Sequence changes in a minibinder designed against a DUF5675 domain-containing protein

The target is a DUF5675 domain-containing protein from Gammaproteobacteria.

Target sequence: MRKVVLQRFESSDFGTLGHVFIDGKLFCLSMEPPERNNKTNQSCIPAGQYRCIWHRSPRYGWVYLVTGVPGRGHILIHPGNLGGDTFKGLKTHTKGCLLLGRRSGWLGKQRAVLISRPTVKKFYQAMGRKGFMLDIQGDLLCGN

Starting binder, a 75-residue miniprotein: DLEKEAISTLEYLVDKAIEKLSKKMPKKELKKYEKDIKKVAKRIKKKIKKEGFTLKILKELFKEIVKEFEKLLKR

In silico complex, binder last:
């Protein structure tokens, strides 16, 4: 299996940004919801190691599923830009799923990943639609 | 451009480290730490331009930031 590391580096009410490395080389950026203790529909998932499988979602078609998440189902890797805290009135494209993009930026007043749909397509191609291990690593500067 | 994103992350991490220290030390000592960590950041930036942004380089940056912080707290 190829090794994929998602290293989170920025977290706020606008979401959690990370770098995605394939075999130690930067491939893209990620967006997740803010850290809210793995609370369903609110939080990014816990840091840790997850097996990801090529999976047919009725809603999204063929995507990657992140399996083995404690207390969470249907955590996917799919297109989207925003991961804001909806309880604070911010917009989101994810309630726990991992969004990918080529650049970071802003959509209106919200922190975002950009160029998501092409980036996700390239990620699926790079992984060969085969299973892989995802290692999600927490914020490097701890306390966020 | 992924190189630009990598450099932006480097600058973000440096700024966050300086921000955390600003709450714990006098201005004079903060400027010395800031100068030292910016030298580390400059060296890492050259490495990114030469080798690309790798997980190893990101971990090296984090390790150097922590090391500089620990030097100041070891008294």
């Amino acid at each position: 299996m190829r090794k994929v590391v998602l290293q989170r580096f920025e977290s706020s009410d606008f979401g959690t940004l990370g770098h995605v490395f394939i075999d130690g080389k930067l491939f893209c950026l990620s967006m997740e919801p803010p850290e809210r203790n793995n609370k369903t529909n609110q939080s990014c998932i816990p840091a840790g190691q997850y097996r990801c499988i090529w999976h047919r979602s009725p809603r999204y078609g063929w995507v990657y599923l992140v399996t083995g998440v404690p207390g969470r189902g249907h955590i996917l890797i799919h297109p989207g830009n925003l991961g804001g805290d909806t309880f604070k009135g911010l917009k989101t494209h994810t309630k726990g799923c991992l969004l990918l993009g080529r650049r970071s930026g802003w959509l209106g007043k919200q922190r975002a990943v950009l160029i998501s749909r092409p980036t996700v397509k390239k990620f699926y191609q790079a992984m060969g639609r085969k299973g892989f291990m995802l290692d999600i690593q927490g914020d490097l500067l701890c306390g966020n | 451009d992924l190189e630009k994103e990598a450099i932006s992350t480097l600058e973000y991490l440096v700024d966050k480290a300086i921000e955390k220290l600003s709450k714990k030390m006098p201005k004079k000592e903060l400027k010395k730490y800031e100068k030292d960590i910016k030298k580390v950041a400059k060296r890492i930036k050259k490495k990114i331009k030469k080798e690309g942004f790798t997980l190893k380089i990101l971990k090296e940056l984090f390790k150097e930031i922590v090391k500089e912080f620990e030097k100041l707290l070891k008294r």

All structures and binding changes described here are computational predictions, not experimental observations.

The first candidate, F53L, looks like an improvement in predicted binding. Binder position 53 lies in a loop, where phenylalanine packs against target H19, F21 and L26 and forms a backbone-to-backbone hydrogen bond with L26. Leucine keeps all of these interactions, so the contacts do not explain the gain, although a smaller hydrophobic side chain may fit the patch more comfortably. This candidate becomes the current lead.

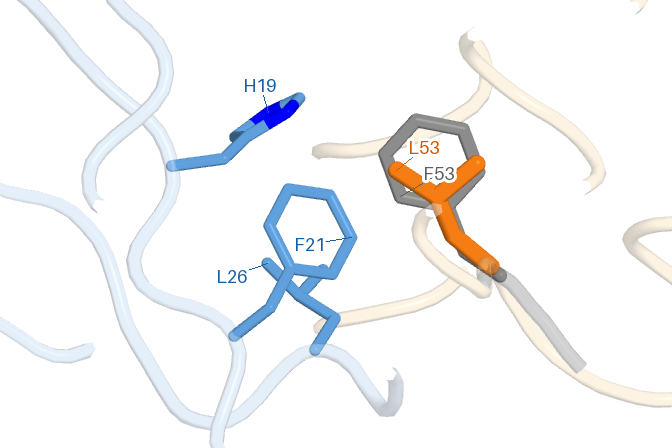
F53L beside target H19, F21 and L26, with the old side chain in gray, the new one in orange and target residues in blue. Throughout, dashed lines are the polar contacts of just the one model drawn; the text goes by what most predictions agree on, which may be fewer bonds.

Together, L55I and I65T push predicted binding sharply downward. Both positions are in binder helix 3. L55 packs against target V5, F21 and G24, whereas isoleucine loses V5 while keeping the backbone hydrogen bond to G24. Threonine at 65 gives up a marginal contact with target L141, and binder L2 and L53 lose target R102 and H19, respectively. Isoleucine branches closer to the backbone and may fill the site less well, but the two mutations are not separated. Neither is kept.

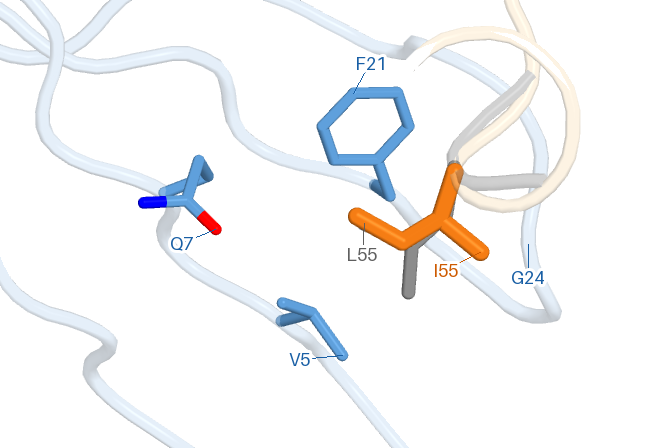
L55I with target V5, Q7, F21 and G24.

Swapped into the current lead, E5K and A17K severely impair modelled binding. E5, in binder helix 1, packs against target L29, R103 and S104 and hydrogen bonds to both the side chain and backbone of S104. Lysine only grazes S104, and it brings a positive charge to an arginine-rich region, a plausible cause of the loss. New packing of binder K17 on target L141 and binder L13 on target F9 does not compensate, and the pair is discarded.

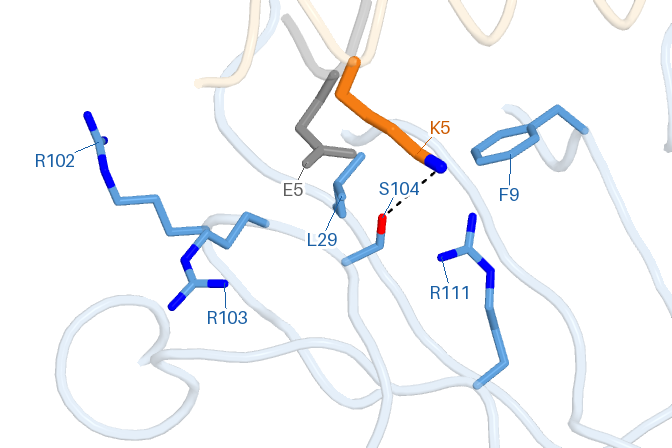
E5K with nearby target residues, including L29, R102, R103 and S104.

If we introduce Y12F, A17E and L55R, the prediction is much looser binding. The model cannot place this binder reliably, so its new contacts are unknown. In the current lead, Y12 of helix 1 rests on target F9 and E10, and A17 lies at the edge of target L141. Putting a charged arginine into the hydrophobic site of binder L55 could be costly, but any of the three mutations may contribute. The current lead stands.

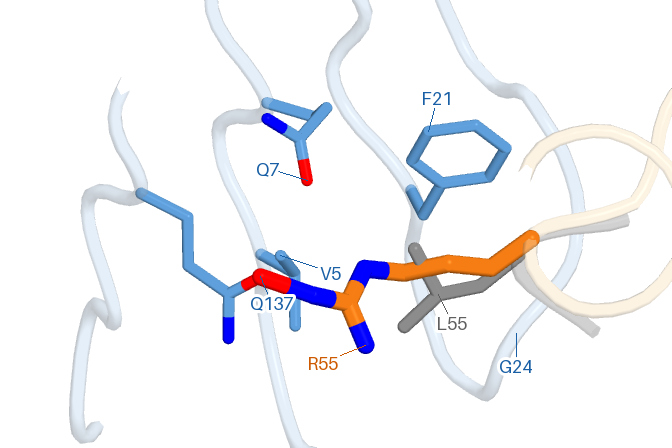
L55R with target V5, Q7, F21, G24 and Q137.

The mutations L2R, E5Q and A6I greatly compromise predicted affinity. Here too, no dependable bound arrangement emerges. All three fall at the start of binder helix 1, where L2 packs against target L26 and R102, E5 engages target S104, and A6 just reaches target L26. Adding a positive charge and removing a negative one near the target's arginines could be unfavorable, and isoleucine might crowd the interface, but these remain conjectures. None is carried forward.

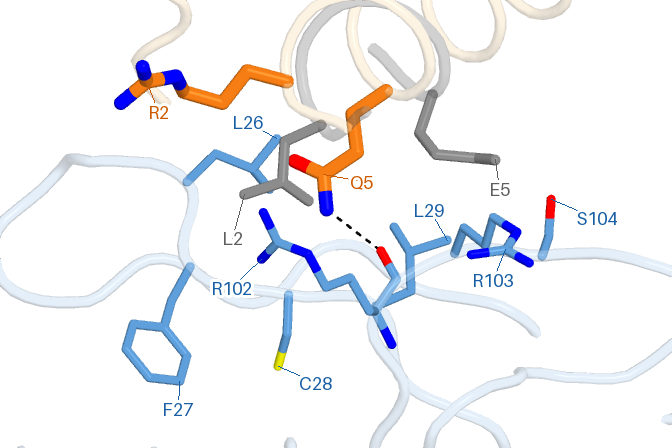
E5Q and L2R with nearby target residues, including L26, L29, R102, R103 and S104.

The computed verdict on L2K with K59R is reduced binding. Lysine at binder position 2 replaces the packing on target L26 and R102 with only glancing contact to L26 and F27. In helix 3, K59 hydrogen bonds to target Q7 and Q137, while arginine scarcely reaches either despite having the same charge. Both sites loosen, so the loss cannot be assigned to one, and the current lead is retained.

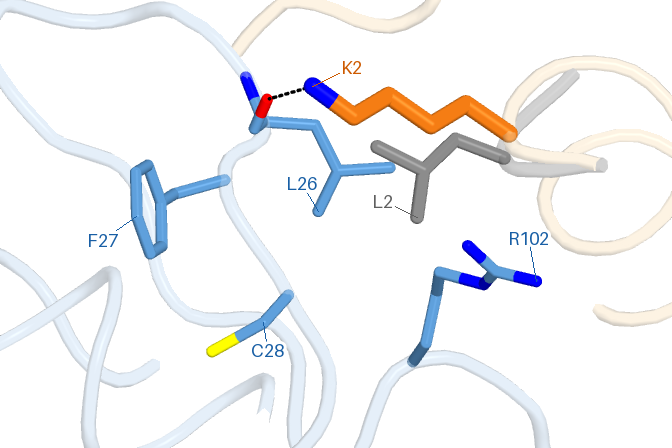
L2K with target L26, F27, C28 and R102.

The V14A candidate looks like a step backward in predicted binding. Neither valine nor alanine at this helix 1 position makes persistent contact with the target, so the interface offers no explanation. The smaller side chain may weaken the binder's internal packing. V14 is kept.

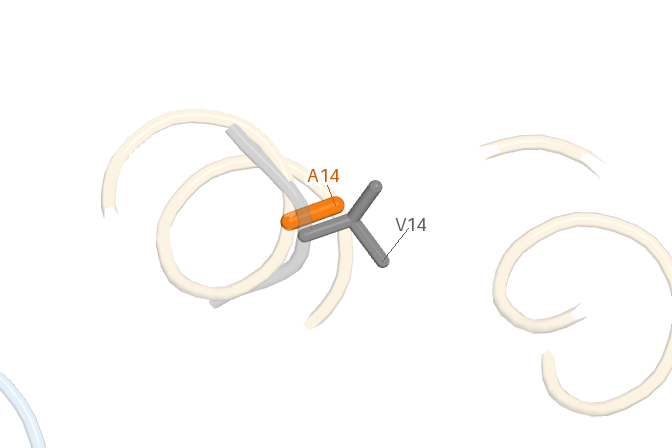
V14A, with no target residue close enough to be drawn.

In combination, E5H, Y12L and L13W drive modelled binding far downward. Histidine at binder position 5 still packs on target R103 but loses L29 and the hydrogen bonds to S104. Leucine at 12 leaves target F9 and only brushes E10 and R111. Tryptophan at 13 keeps the contact with target L141 and adds packing and a hydrogen bond to the backbone of target F9. The losses at 5 and 12 probably outweigh this addition, and the candidate is set aside.

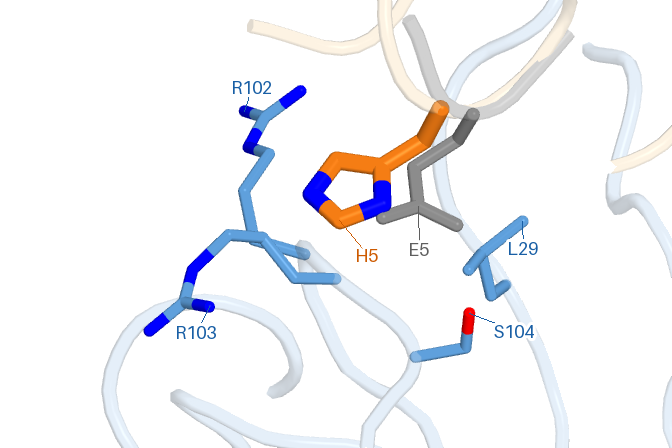
E5H with target L29, R102, R103 and S104.

Placed in the current lead, T9S and K59Y boost predicted binding. Serine at binder position 9, in helix 1, preserves the hydrogen bond to target H19 and the packing on target F9, but no longer packs against H19. Tyrosine at 59 loses the hydrogen bonds to target Q7 and Q137 and has no stable contact in this model. Binder L2 gains target F27, while binder L58 loses target L140. These mostly diminished contacts do not account for the improvement, and neither mutation can be credited alone. Both enter the current lead.

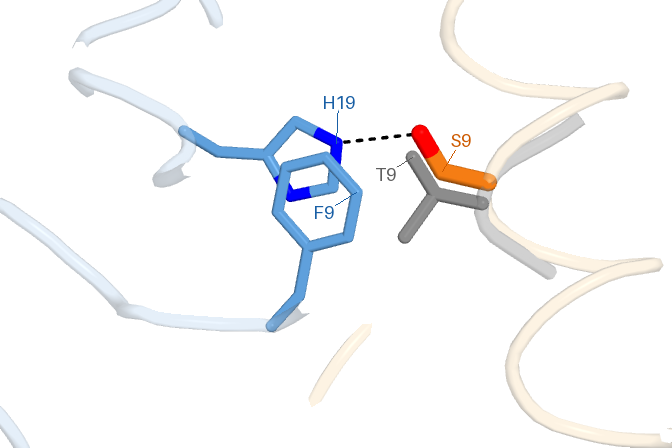
T9S with target F9 and H19.

With S9T and L53F, which restore two starting residues, the expected result is much looser binding. Binder T9 regains its packing on target H19, and binder F53 makes the same contacts as leucine. Both positions adjoin H19, so the bulkier pair may crowd it. This reading agrees with the earlier gain from F53L, although the share due to position 9 is unresolved. S9 and L53 stay.

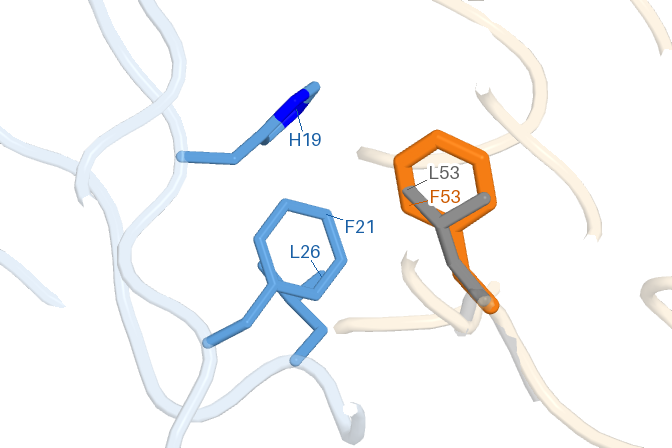
L53F with target H19, F21 and L26.

The L61F mutation raises predicted affinity for the target. Position 61 is in binder helix 3, and neither side chain has a lasting contact with the target. The effect is presumably indirect, perhaps through fuller packing between the binder's helices. F61 joins the current lead.

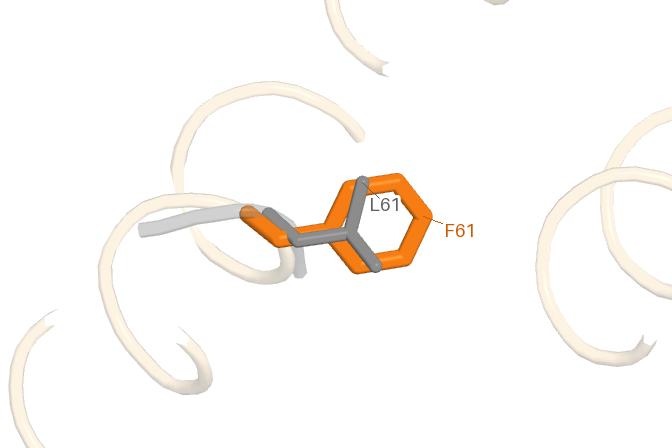
L61F, with no target residue near enough to be shown.

For K16R, the computed verdict is essentially unchanged binding. In the current lead, K16 of helix 1 forms a salt bridge with target D139 and packs on target L141. Arginine does both and adds a hydrogen bond to the backbone of target F9. Either positive side chain appears to suit the site, and the extra bond brings no clear benefit. The mutation is not adopted here.

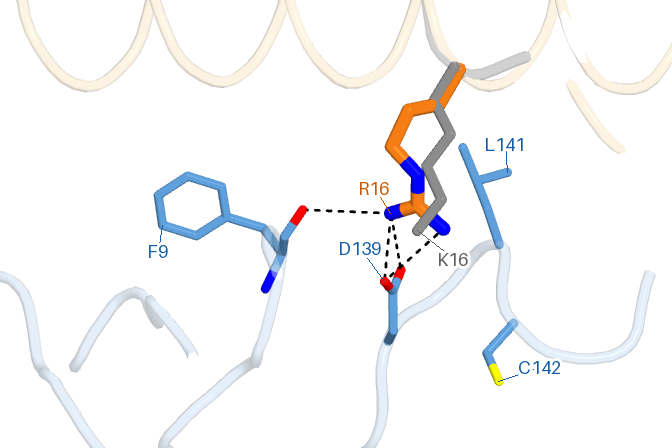
K16R with target F9, D139, L141 and C142.

The candidate combining K16R, L21F and L30I looks like an improvement in modelled binding. Binder R16 repeats the contacts just described. At binder position 21, in helix 1, leucine has no regular target contact and phenylalanine lightly touches target L141, while position 30, in helix 2, remains off the interface. Binder K24 gains a hydrogen bond to the backbone of target N144, and binder S9 and L13 lose their packing on target F9 and L141, respectively. Since K16R alone is neutral, the gain probably involves L21F, L30I or their interplay with R16. All three pass into the current lead.

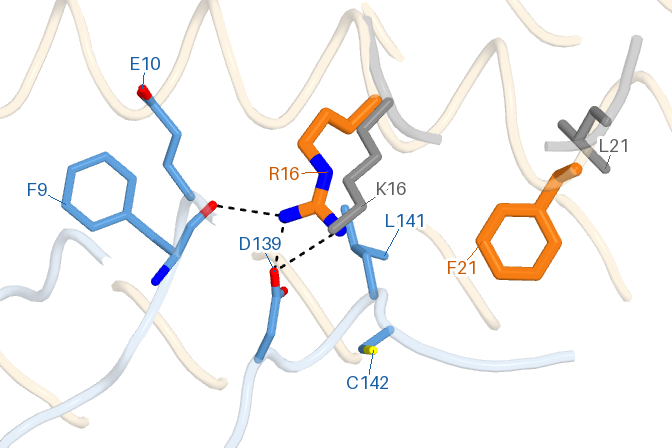
K16R and L21F with target F9, E10, D139, L141 and C142.

Jointly, L55H and L58N push predicted binding downward. Histidine at binder position 55 keeps target V5, F21 and the backbone hydrogen bond to G24, and adds a hydrogen bond to Q137, but no longer packs on G24. Asparagine at 58, also in helix 3, keeps target F21 but loses Q7. Binder I65 gains target L141, while binder Y59 loses a hydrogen bond to target Q7 that it makes in the current lead. Polar side chains probably cover the surface around target F21 less favorably than leucines do. Both leucines are retained.

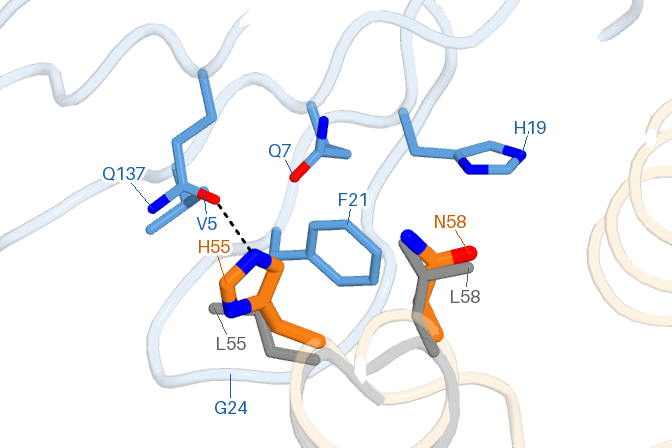
L55H and L58N with target V5, Q7, H19, F21, G24 and Q137.

Introduced into the current lead, A17L and L53K severely impair predicted binding. Leucine at binder position 17, like alanine, only skims target L141. Lysine at 53 abandons target H19, F21 and L26, including the backbone hydrogen bond, and lies against target K25 instead. The binder shifts, so that its K56, Y59 and K63 engage target F21, Q7 and Q137, respectively, while its L55 loses target V5 and the bond to G24, and its K24 loses target N144. A charge in place of the hydrophobic loop anchor is the likelier cause, though it is not tested alone. The pair is dropped.

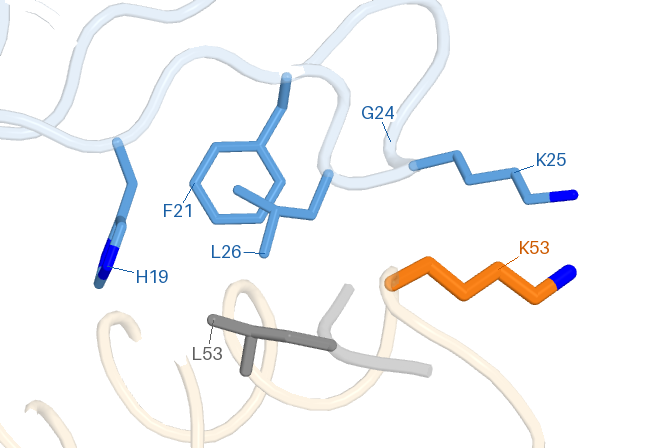
L53K with target H19, F21, G24, K25 and L26.

If we introduce L2D, the model predicts looser binding. Binder L2 packs on target L26 and F27, and aspartate exchanges this for a salt bridge with target R102, while binder L13 gains target F9. An exposed ion pair seems a poor substitute for hydrophobic contact, consistent with the losses in candidates carrying lysine or arginine here. L2 is kept.

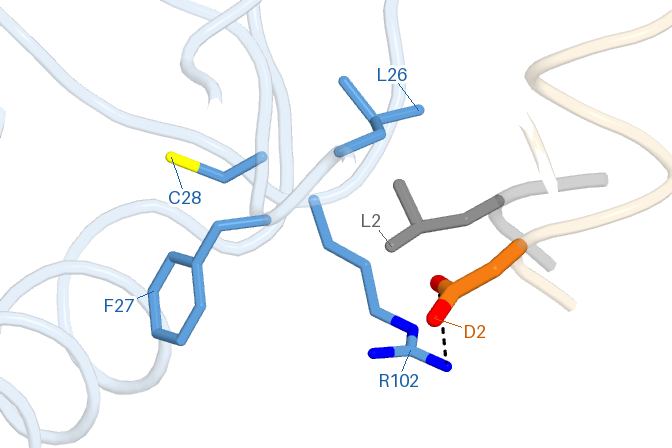
L2D with target L26, F27, C28 and R102.

The mutations L2D and Y12N strongly compromise predicted affinity. Binder D2 again pairs with target R102. Asparagine at 12 replaces the tyrosine's packing on target F9 and E10 with a hydrogen bond to E10. Binder E5 also loses its packing on target S104, while binder A17 gains target L141. The drop exceeds that for L2D alone, which suggests that Y12N adds its own cost by removing the aromatic contact. The current lead is unchanged.

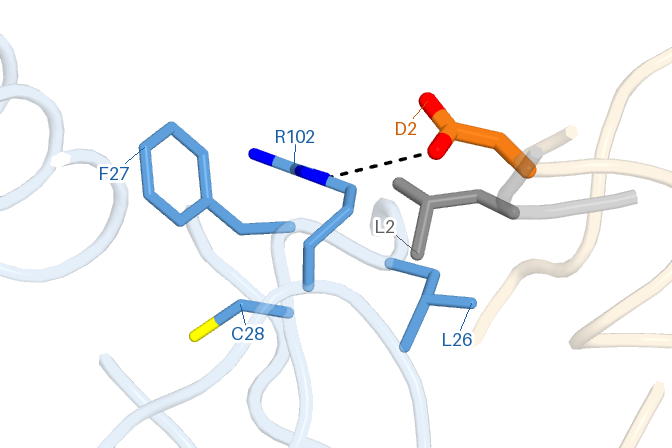
L2D in the candidate that also carries Y12N, with target L26, F27, C28 and R102.

The best design overall carries T9S, K16R, L21F, L30I, F53L, K59Y and L61F. It is predicted to bind far better than the starting design, with a confidently modelled interface.

Final binder sequence: DLEKEAISSLEYLVDRAIEKFSKKMPKKEIKKYEKDIKKVAKRIKKKIKKEGLTLKILYEFFKEIVKEFEKLLKR

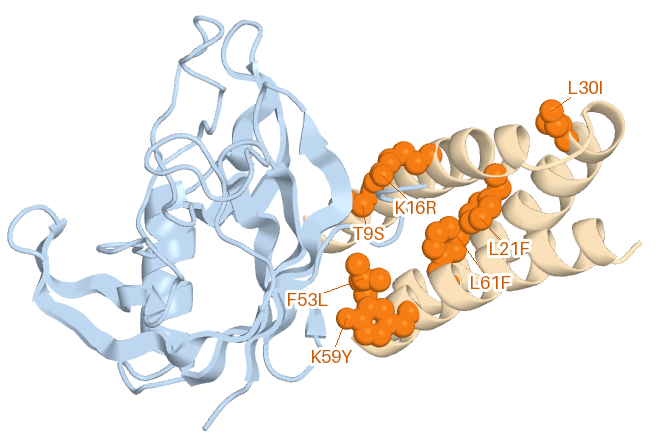
The final complex, with the target in pale blue, the binder in pale orange and side chains that differ from the start as orange spheres.

The predictions favor a binder that covers the target's surface around V5, H19, F21 and L26 with leucines at 53, 55 and 58, backed by main-chain hydrogen bonds from 53 and 55 to target L26 and G24. Along helix 1, they favor leucine at 2 against target L26 and F27, glutamate at 5 bonded to target S104, a small hydroxyl side chain at 9 for target H19, tyrosine at 12 against target F9 and E10, and a positive residue at 16 for target D139. In the final model, binder K20 and K24 bond to the backbone of the target's C-terminal loop, Y59 contacts target Q7 and L140, and F62 packs on target L140 and L141. Away from the interface, valine is preferred to alanine at 14, and phenylalanine to leucine at 61.

The predictions disfavor charged or polar replacements at binder positions 2, 53, 55 and 58, a return to phenylalanine at 53, and the loss of E5 or Y12, although much of this evidence comes from combined mutations. A new hydrogen bond or salt bridge is not expected to repay the hydrophobic packing it displaces.